Interviewer: The target is acyl-CoA binding protein from Morchella, with this sequence: MTSAEFDAAVTAVNSFKKMPSQDDALLFYAYFKTAKFGKPTDGRPGLFDMKGRYKYDAWAKAADELSPEEAQKKYIELYESKKADYEN

The starting design is a nanobody, numbered sequentially along its chain: QVQLQESGGGLVEAGGSLRLSCLGSGLTFSTLYMGWFRQAPGKEREFVASINSNGSSTNYADSVKGRFTISRDNAKNTVYLQMSSLKPEDTAVYYCAGGYLWLFDVWGQGTQVTVSS

Structure prediction before any mutation:
Amino acid sequence: MTSAEFDAAVTAVNSFKKMPSQDDALLFYAYFKTAKFGKPTDGRPGLFDMKGRYKYDAWAKAADELSPEEAQKKYIELYESKKADYEN
Amino acid sequence: QVQLQESGGGLVEAGGSLRLSCLGSGLTFSTLYMGWFRQAPGKEREFVASINSNGSSTNYADSVKGRFTISRDNAKNTVYLQMSSLKPEDTAVYYCAGGYLWLFDVWGQGTQVTVSS
């Protein structure tokens, strides 16, 4: 279902020592959710949950553009491009 | 699916100390970014502290730096918040949260901390 390379990237990202920017964190989140779950299965959160709406919208956009397999590749590419910024 | 349960809240005098615990259930606890948030009456929930999955990195809100320490014990599926030099303005419901990176998807029910003068 997910590749070993994707799984290793996820582990590395969750161990980053520096907190990613809000934009980068949303991209990692969106690609991760698309890679693992495809399209969102729950409805869009209401206005009372604005942080949930940001997460949902990022996920929905990625899933609209990418298959789960493509999202794995995008996650790995993002990790490789950003790891120097966040890993230490 | 991970479930989170806070404990350790209560009434404490200003200047005192208190340790909150957050017990996680689920096999993926050790992979989660974990954090503490708090919500005082009439205010929005605010970030307090976070810790990455292996505990090698922590982050704190400015208002608690030097007084609060987040830590975790992945063997016990537990995250801690050690609170020292407590002030009345620290009075709040404290929530444990977990997620991927700092994007928290899972929340506990909260534990009340009340700091009296």
């Amino acid at each position: 279902m997910t590749s070993a390379e994707f799984d290793a990237a996820v582990t590395a990202v969750n161990s980053f020592k520096k907190m990613p920017s809000q934009d980068d964190a949303l991209l990692f989140y969106a690609y991760f959710k698309t890679a693992k779950f495809g399209k969102p299965t729950d409805g869009r959160p209401g206005l009372f949950d604005m942080k949930g709406r940001y997460k949902y919208d990022a996920w929905a956009k990625a899933a609209d553009e990418l298959s789960p397999e493509e999202a794995q590749k995008k996650y790995i590419e993002l990790y490789e491009s950003k790891k120097a910024d966040y890993e230490n | 699916q991970v479930q989170l349960q806070e404990s350790g809240g209560g009434l404490v005098e200003a200047g005192g100390s208190l340790r909150l615990s957050c017990l996680g259930s689920g096999l993926t606890f050790s992979t989660l970014y974990m954090g503490w948030f708090r919500q005082a009456p009439g205010k929005e929930r605010e970030f307090v502290a976070s810790i990455n999955s292996n505990g090698s990195s922590t982050n704190y809100a400015d208002s608690v730096k030097g007084r609060f320490t987040i830590s975790r014990d992945n063997a016990k599926n537990t995250v801690y918040l050690q609170m020292s030099s407590l002030k009345p303005e620290d009075t709040a419901v404290y929530y444990c949260a977990g997620g991927y990176l700092w994007l928290f998807d899972v929340w506990g029910q909260g534990t009340q901390v009340t700091v009296s003068s």

How does it sit?

Designer: All the structures and binding effects here are computed, and none is measured. The nanobody's CDR2 follows the target from Asn14 to Lys17, hydrogen bonding mostly to its backbone. In CDR3, Tyr100, Leu101, Trp102 and Leu103 cover a largely hydrophobic surface that includes the target's Val13, Met19, Ala25, Tyr29 and Phe32. The binder's Asp105 forms a salt bridge with the target's Lys55.

Interviewer: The first mutant combines Y100V and D105L in CDR3. What happens?

Designer: The pair is predicted to be deleterious. Tyr100 originally lies against the target's Phe32, while Asp105 touches Tyr29 and pairs with Lys55. The mutant has no reliable placement, so its contacts are unknown. Leucine cannot make a salt bridge, which may matter, but either substitution could be responsible. The starting design remains the current lead.

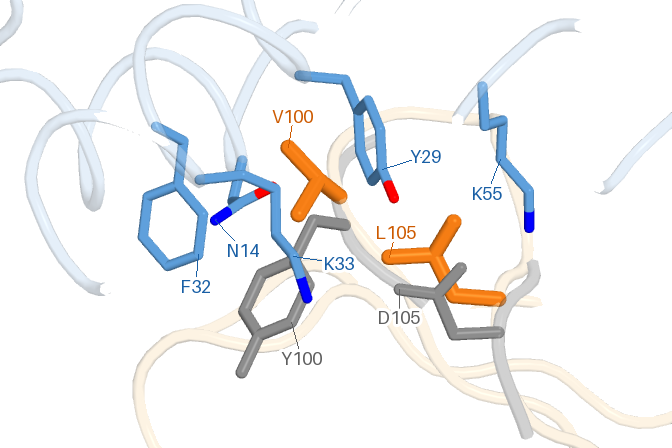
Y100V and D105L are shown with old side chains in gray, new ones in orange, and target residues including Tyr29, Phe32 and Lys55 in blue. Here and below, any dashes link polar atoms that lie close in one sampled model; the text follows the consensus of the predictions, so the two can differ.

Interviewer: What about Y100V with F104Y, also in CDR3?

Designer: Predicted affinity is much higher, and this becomes the current lead. Val100 meets the target's Phe28 and Tyr29 as well as Phe32, and Tyr104 keeps the backbone hydrogen bond to Lys55. The binder also gains a bond from the Gly99 backbone to Asn14, and contacts from Thr31 to Thr11 and Asn52 to Ser15. A compact valine may let the loop settle against the aromatic rings, though the credit belongs to the pair. Since both mutants so far contain valine, D105L looks the likelier problem in the first.

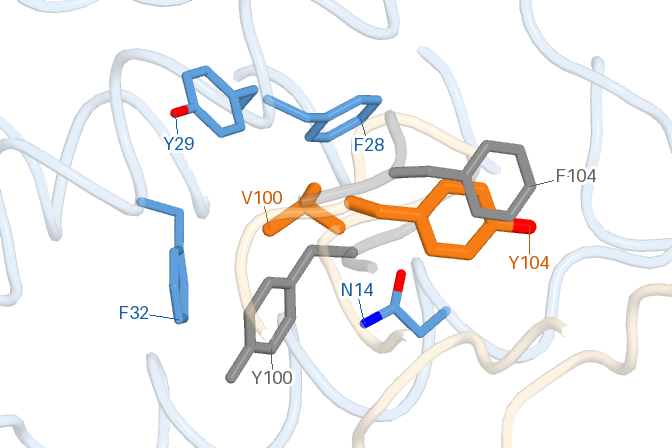
Y100V and F104Y appear with the target's Asn14, Phe28, Tyr29 and Phe32.

Interviewer: And N52D in CDR2, together with the reversion Y104F?

Designer: That is predicted to weaken binding greatly. Asn52 hydrogen bonds to the backbone of the target's Ser15 and Phe16. Aspartate still touches Ser15 but loses both bonds, plausibly because it lacks the amide's donor group. Phe104 retains the bond to Lys55, and the binder adds contacts from Thr31 to Val10 and Ser56 to Lys17. I suspect position 52, but cannot separate the two substitutions.

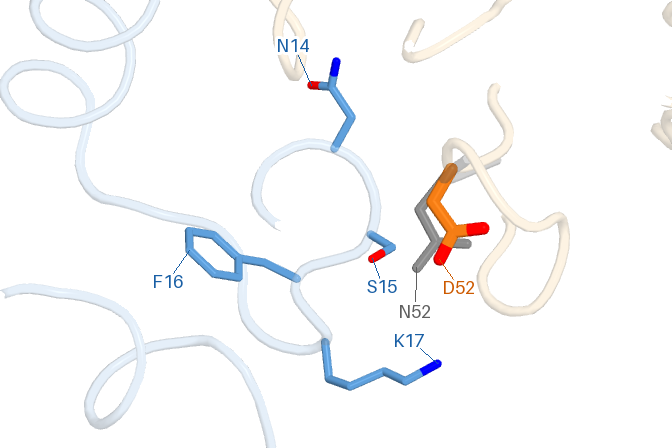
N52D is shown beside the target's Asn14, Ser15, Phe16 and Lys17.

Interviewer: How does Y33H in CDR1 fare?

Designer: It scores below the current lead. Both rings only graze the target's Asn14, but the binder's Gly99 loses its bond to that residue, and Trp102 loses contact with Ser21 and Ala25. The larger tyrosine may help hold CDR3 in position.

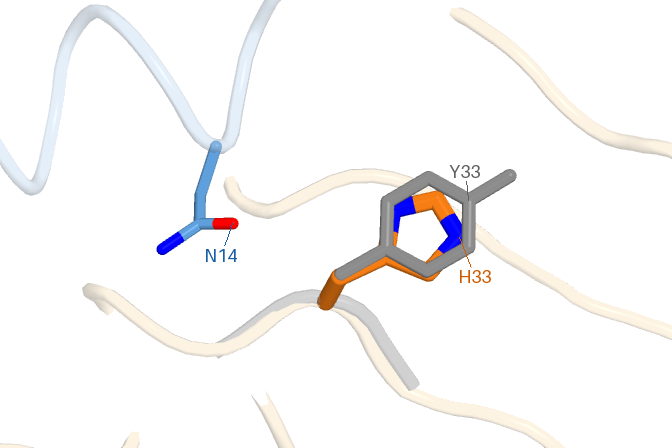
Y33H is drawn near the target's Asn14.

Interviewer: What does L103S do in CDR3?

Designer: It is predicted to be strongly deleterious. Leu103 nestles among the target's Ala25, Leu26, Tyr29 and Lys55, and with serine the complex has no dependable arrangement. A small polar side chain probably leaves that mostly nonpolar patch unfilled.

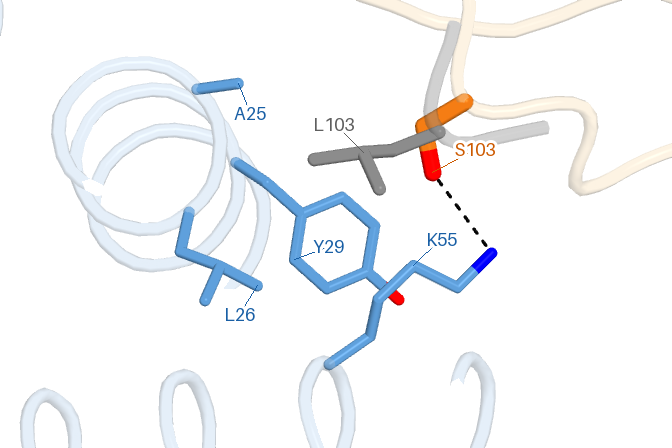
L103S appears with the target's Ala25, Leu26, Tyr29 and Lys55.

Interviewer: And L101H, in the same loop?

Designer: Predicted affinity is far lower. Leu101 rests against the target's Val13, Pro20 and Ala25, with its backbone bonded to Asn14. The histidine mutant cannot be positioned with any certainty. A flat, polar ring seems ill suited to those hydrocarbon neighbours.

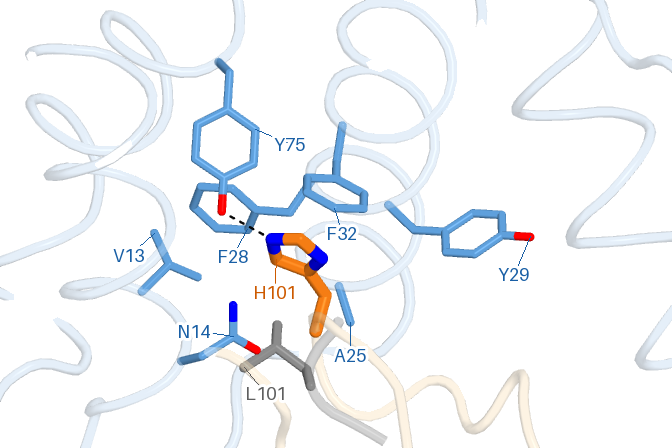
L101H is shown among target residues including Val13, Asn14, Ala25 and Phe28.

Interviewer: What about L101V?

Designer: It is predicted to weaken binding. Valine keeps those contacts and even touches the target's Phe28. However, the binder's Val100 loses Phe28, Thr31 loses Thr11, and Gly99 loses its bond to Asn14. The shorter side chain may shift how the nanobody sits, suggesting that shape matters here along with hydrophobicity.

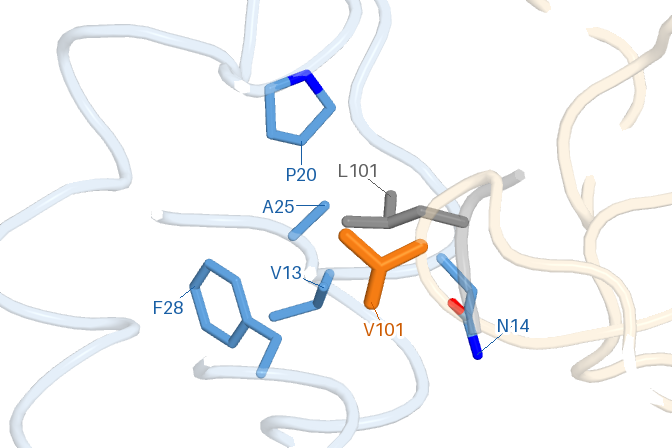
L101V is drawn with the target's Val13, Asn14, Pro20, Ala25 and Phe28.

Interviewer: How does S53A in CDR2 compare?

Designer: It is predicted to be beneficial and becomes the current lead. Ser53 hydrogen bonds to the backbone of the target's Thr11, Asn14 and Ser15. Alanine gives up those side-chain bonds but still touches Asn14 and keeps their backbone-to-backbone bond. The binder's Asn54 now meets Ser15 and bonds to it through its own backbone, while Trp102 loses Pro20 and Ser21. A hydroxyl must shed water to enter an interface, so its bonds may have been worth less than the new fit.

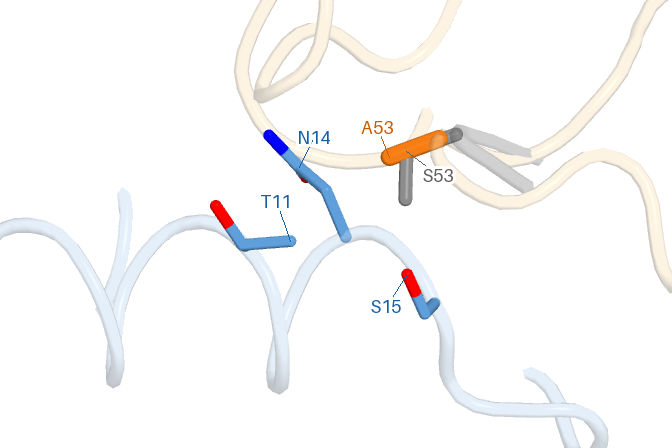
S53A appears beside the target's Thr11, Asn14 and Ser15.

Interviewer: And N54S, next door?

Designer: That mutant scores below the current lead. The backbone bond to the target's Ser15 survives, but serine no longer nestles against that residue. Asparagine's extra reach probably supplies a useful contact.

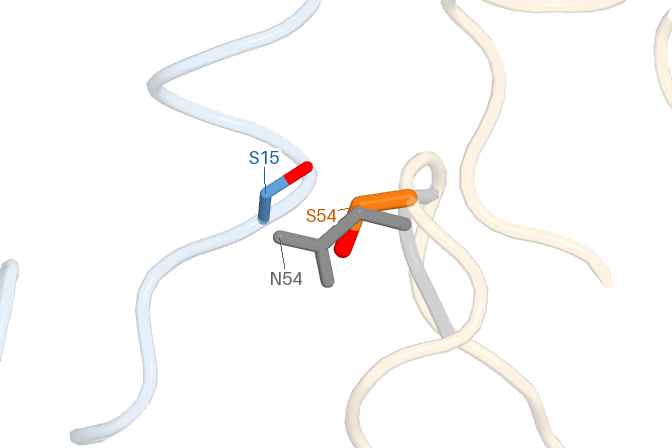
N54S is shown with the target's Ser15.

Interviewer: What happens with W102D in CDR3?

Designer: It is predicted to strengthen binding, so it joins the current lead. Tryptophan touches the target's Met19, Gln22 and Ala25, whereas aspartate touches only Met19. The binder's Leu101 now reaches Met19 too. Removing the bulky ring may give that leucine room. No salt bridge appears, so the contacts offer no specific role for the charge.

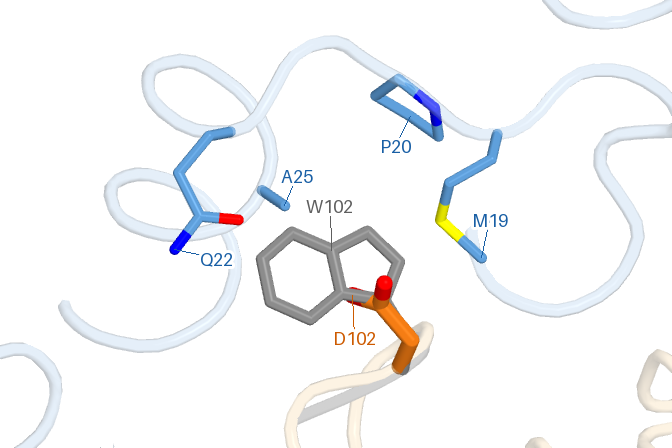
W102D is drawn with the target's Met19, Pro20, Gln22 and Ala25.

Interviewer: And V100F, also in CDR3?

Designer: Predicted affinity is much lower. Phenylalanine keeps valine's contacts with the target's Phe28, Tyr29 and Phe32, and adds Val10, Val13, Asn14 and Tyr75. Those additions do not explain the loss, although they could reflect crowding. That would fit the earlier gain when valine replaced tyrosine as part of a pair.

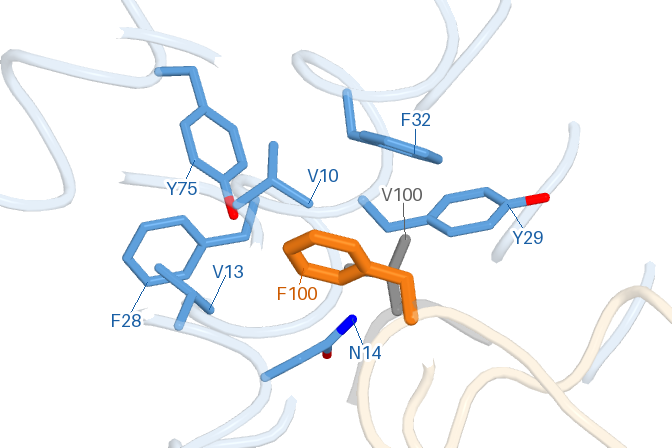
V100F appears among the target's Val10, Val13, Asn14, Phe28, Tyr29, Phe32 and Tyr75.

Interviewer: How do L103M and Y104H fare together in that loop?

Designer: They are predicted to be deleterious. Methionine meets the same target residues as leucine, namely Ala25, Leu26, Tyr29 and Lys55, and His104 preserves the backbone bond to Lys55. The contacts therefore leave the result unexplained, and either substitution could be the cause.

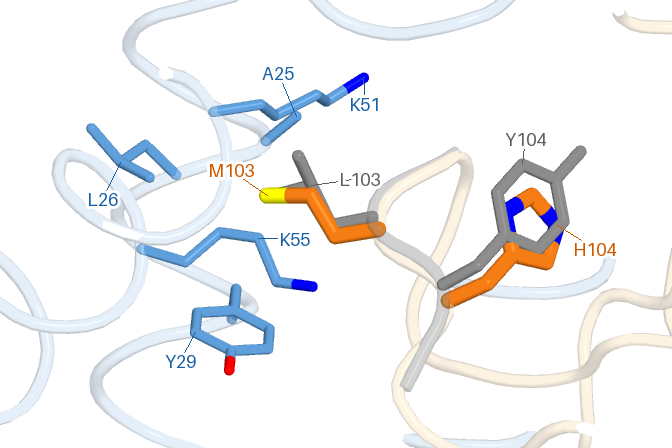
L103M and Y104H are shown with the target's Ala25, Leu26, Tyr29, Lys51 and Lys55.

Interviewer: What about Y33V in CDR1 with D102S in CDR3?

Designer: The pair scores far below the current lead. By now Tyr33 lies against the target's Asn14 and Met19, and valine reaches only Asn14. Ser102 touches Met19 just as aspartate does. The binder also loses the bonds from Asn52 to Phe16 and Gly99 to Asn14. Tyrosine may support both neighbouring loops, though D102S could share the blame.

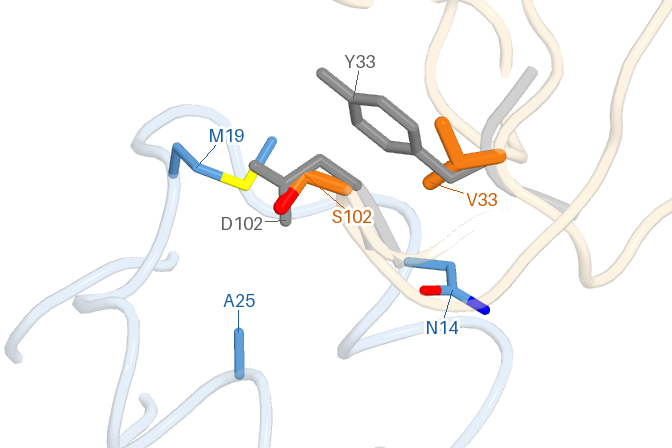
Y33V and D102S are drawn with the target's Asn14, Met19 and Ala25.

Interviewer: And T28S in CDR1?

Designer: It is predicted to be neutral. Neither threonine nor serine makes lasting contact with the target, which probably explains why losing a methyl group matters so little. The current lead keeps Thr28.

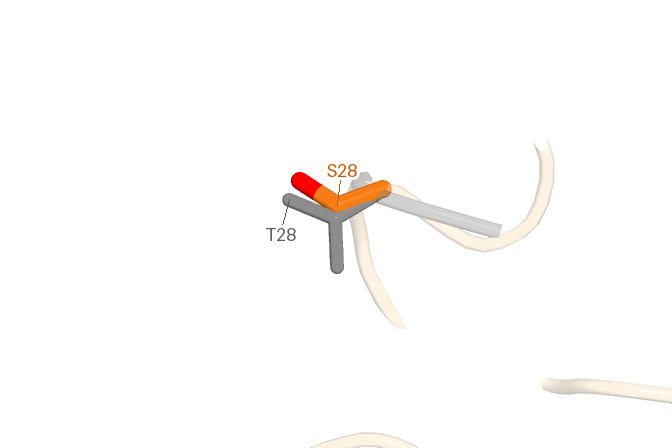
T28S is shown with no target residue close enough to draw.

Interviewer: What does L101N do in CDR3?

Designer: It is predicted to weaken binding sharply. Asparagine retains the target's Met19 and Pro20 and the backbone bond to Asn14, but loses Val13, Ala25 and Phe28. The binder's Asn52 also loses its bond to Phe16. Asparagine is close to leucine in size, so polarity is the likely problem. Together with histidine and valine, it suggests a site that needs both leucine's reach and its nonpolar surface.

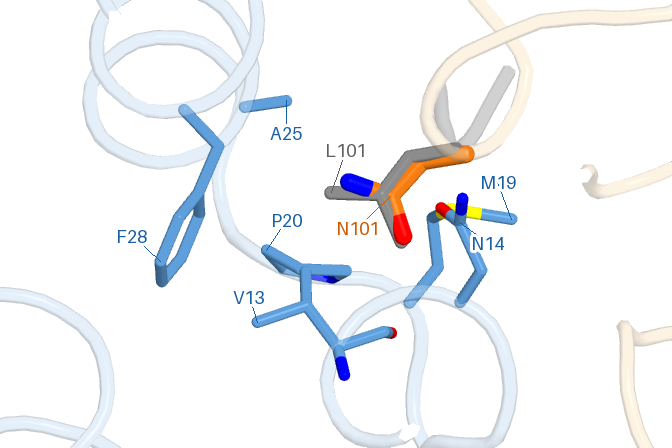
L101N appears with the target's Val13, Asn14, Met19, Pro20, Ala25 and Phe28.

Interviewer: And G99S with L103V, both in CDR3?

Designer: Predicted affinity drops a long way. In the current lead, Gly99 bonds to the target's Asn14 and Leu103 covers the patch around Leu26 and Tyr29. The mutant has no trustworthy binding geometry. Serine might restrict a backbone shape that glycine allows, or valine might fall short of the patch, but the pair cannot tell us which.

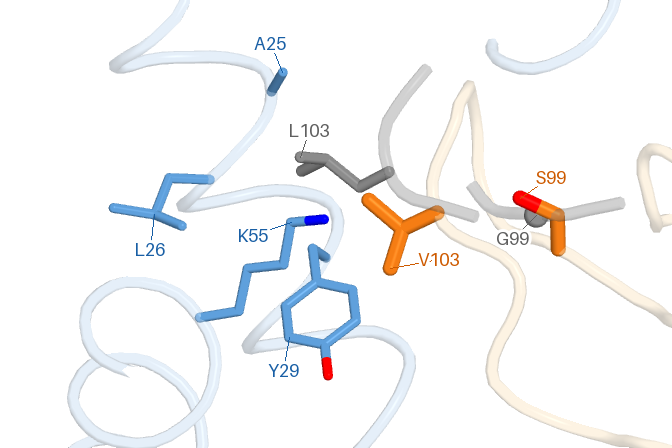
G99S and L103V are shown with the target's Ala25, Leu26, Tyr29 and Lys55.

Interviewer: How about L32M in CDR1?

Designer: It scores about level with the current lead, which keeps Leu32. Either side chain merely brushes the target's Asn14. The binder's Gly99 loses its bond to Asn14, so that loss alone probably does not explain the weaker predictions for other mutants.

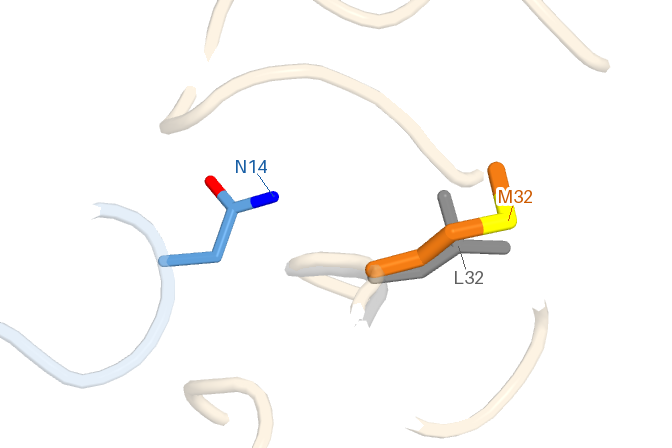
L32M is drawn near the target's Asn14.

Interviewer: What about Y33W in CDR1 with D102F in CDR3?

Designer: The combination is predicted to be deleterious. Trp33 keeps tyrosine's contacts with the target's Asn14 and Met19. Phe102 adds Gln22 and Ala25 to its Met19 contact, while the binder's Leu101 loses Met19. This echoes the arrangement with Trp102 and suggests that a ring here gets in leucine's way, although Y33W may also contribute.

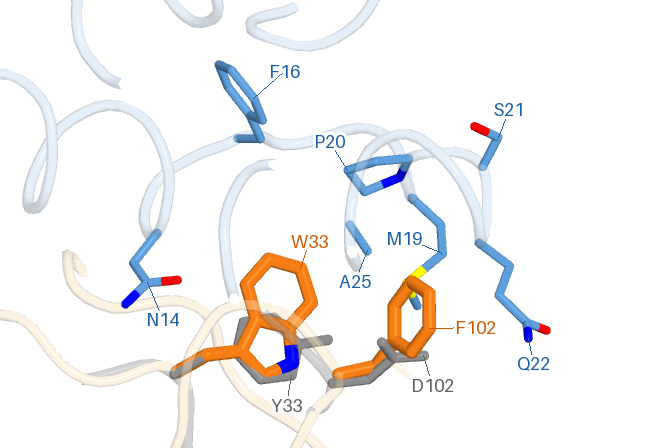
Y33W and D102F appear with target residues including Asn14, Met19, Gln22 and Ala25.

Interviewer: Which design comes out best overall?

Designer: The one carrying S53A, Y100V, W102D and F104Y. Its predicted affinity is far higher than the starting design's, and its interface is modelled with confidence. Its sequence is: QVQLQESGGGLVEAGGSLRLSCLGSGLTFSTLYMGWFRQAPGKEREFVASINANGSSTNYADSVKGRFTISRDNAKNTVYLQMSSLKPEDTAVYYCAGGVLDLYDVWGQGTQVTVSS

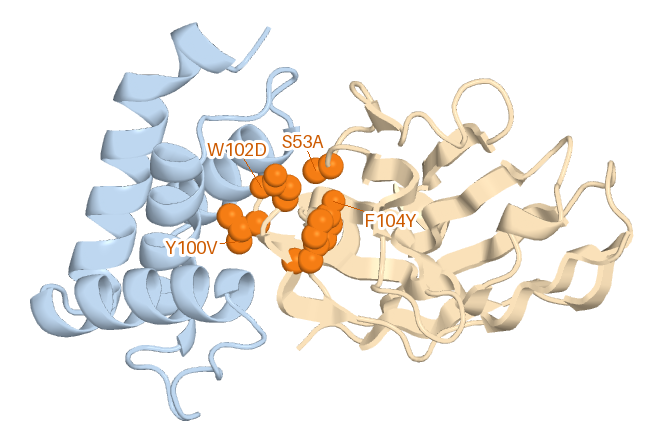
The whole final complex is shown with the target in pale blue, the binder in pale orange, and side chains that differ from the start as orange spheres.

Interviewer: So what does this target want from a binder?

Designer: The predictions favor well-fitted aliphatic side chains in CDR3: Val100 against the target's Phe28, Tyr29 and Phe32, Leu101 among Val13, Met19, Pro20, Ala25 and Phe28, and Leu103 beside Leu26 and Tyr29. Between the leucines, aspartate is preferred to tryptophan at 102.

Around that core, they favor Tyr33 against the target's Asn14 and Met19, a small Ala53, and Asn54 against Ser15. Asn52 offers an amide to the target's backbone, and Asp105 pairs with Lys33 and Lys55 in the final model. Both look worth keeping, as do Gly99 and Tyr104, though these positions change only in paired substitutions. The binder's positions 28 and 32 tolerate conservative swaps.

The predictions argue against polar residues at 101 or 103, a shorter side chain at 101, and bulky rings at 100 or 102, even when those rings touch more of the target.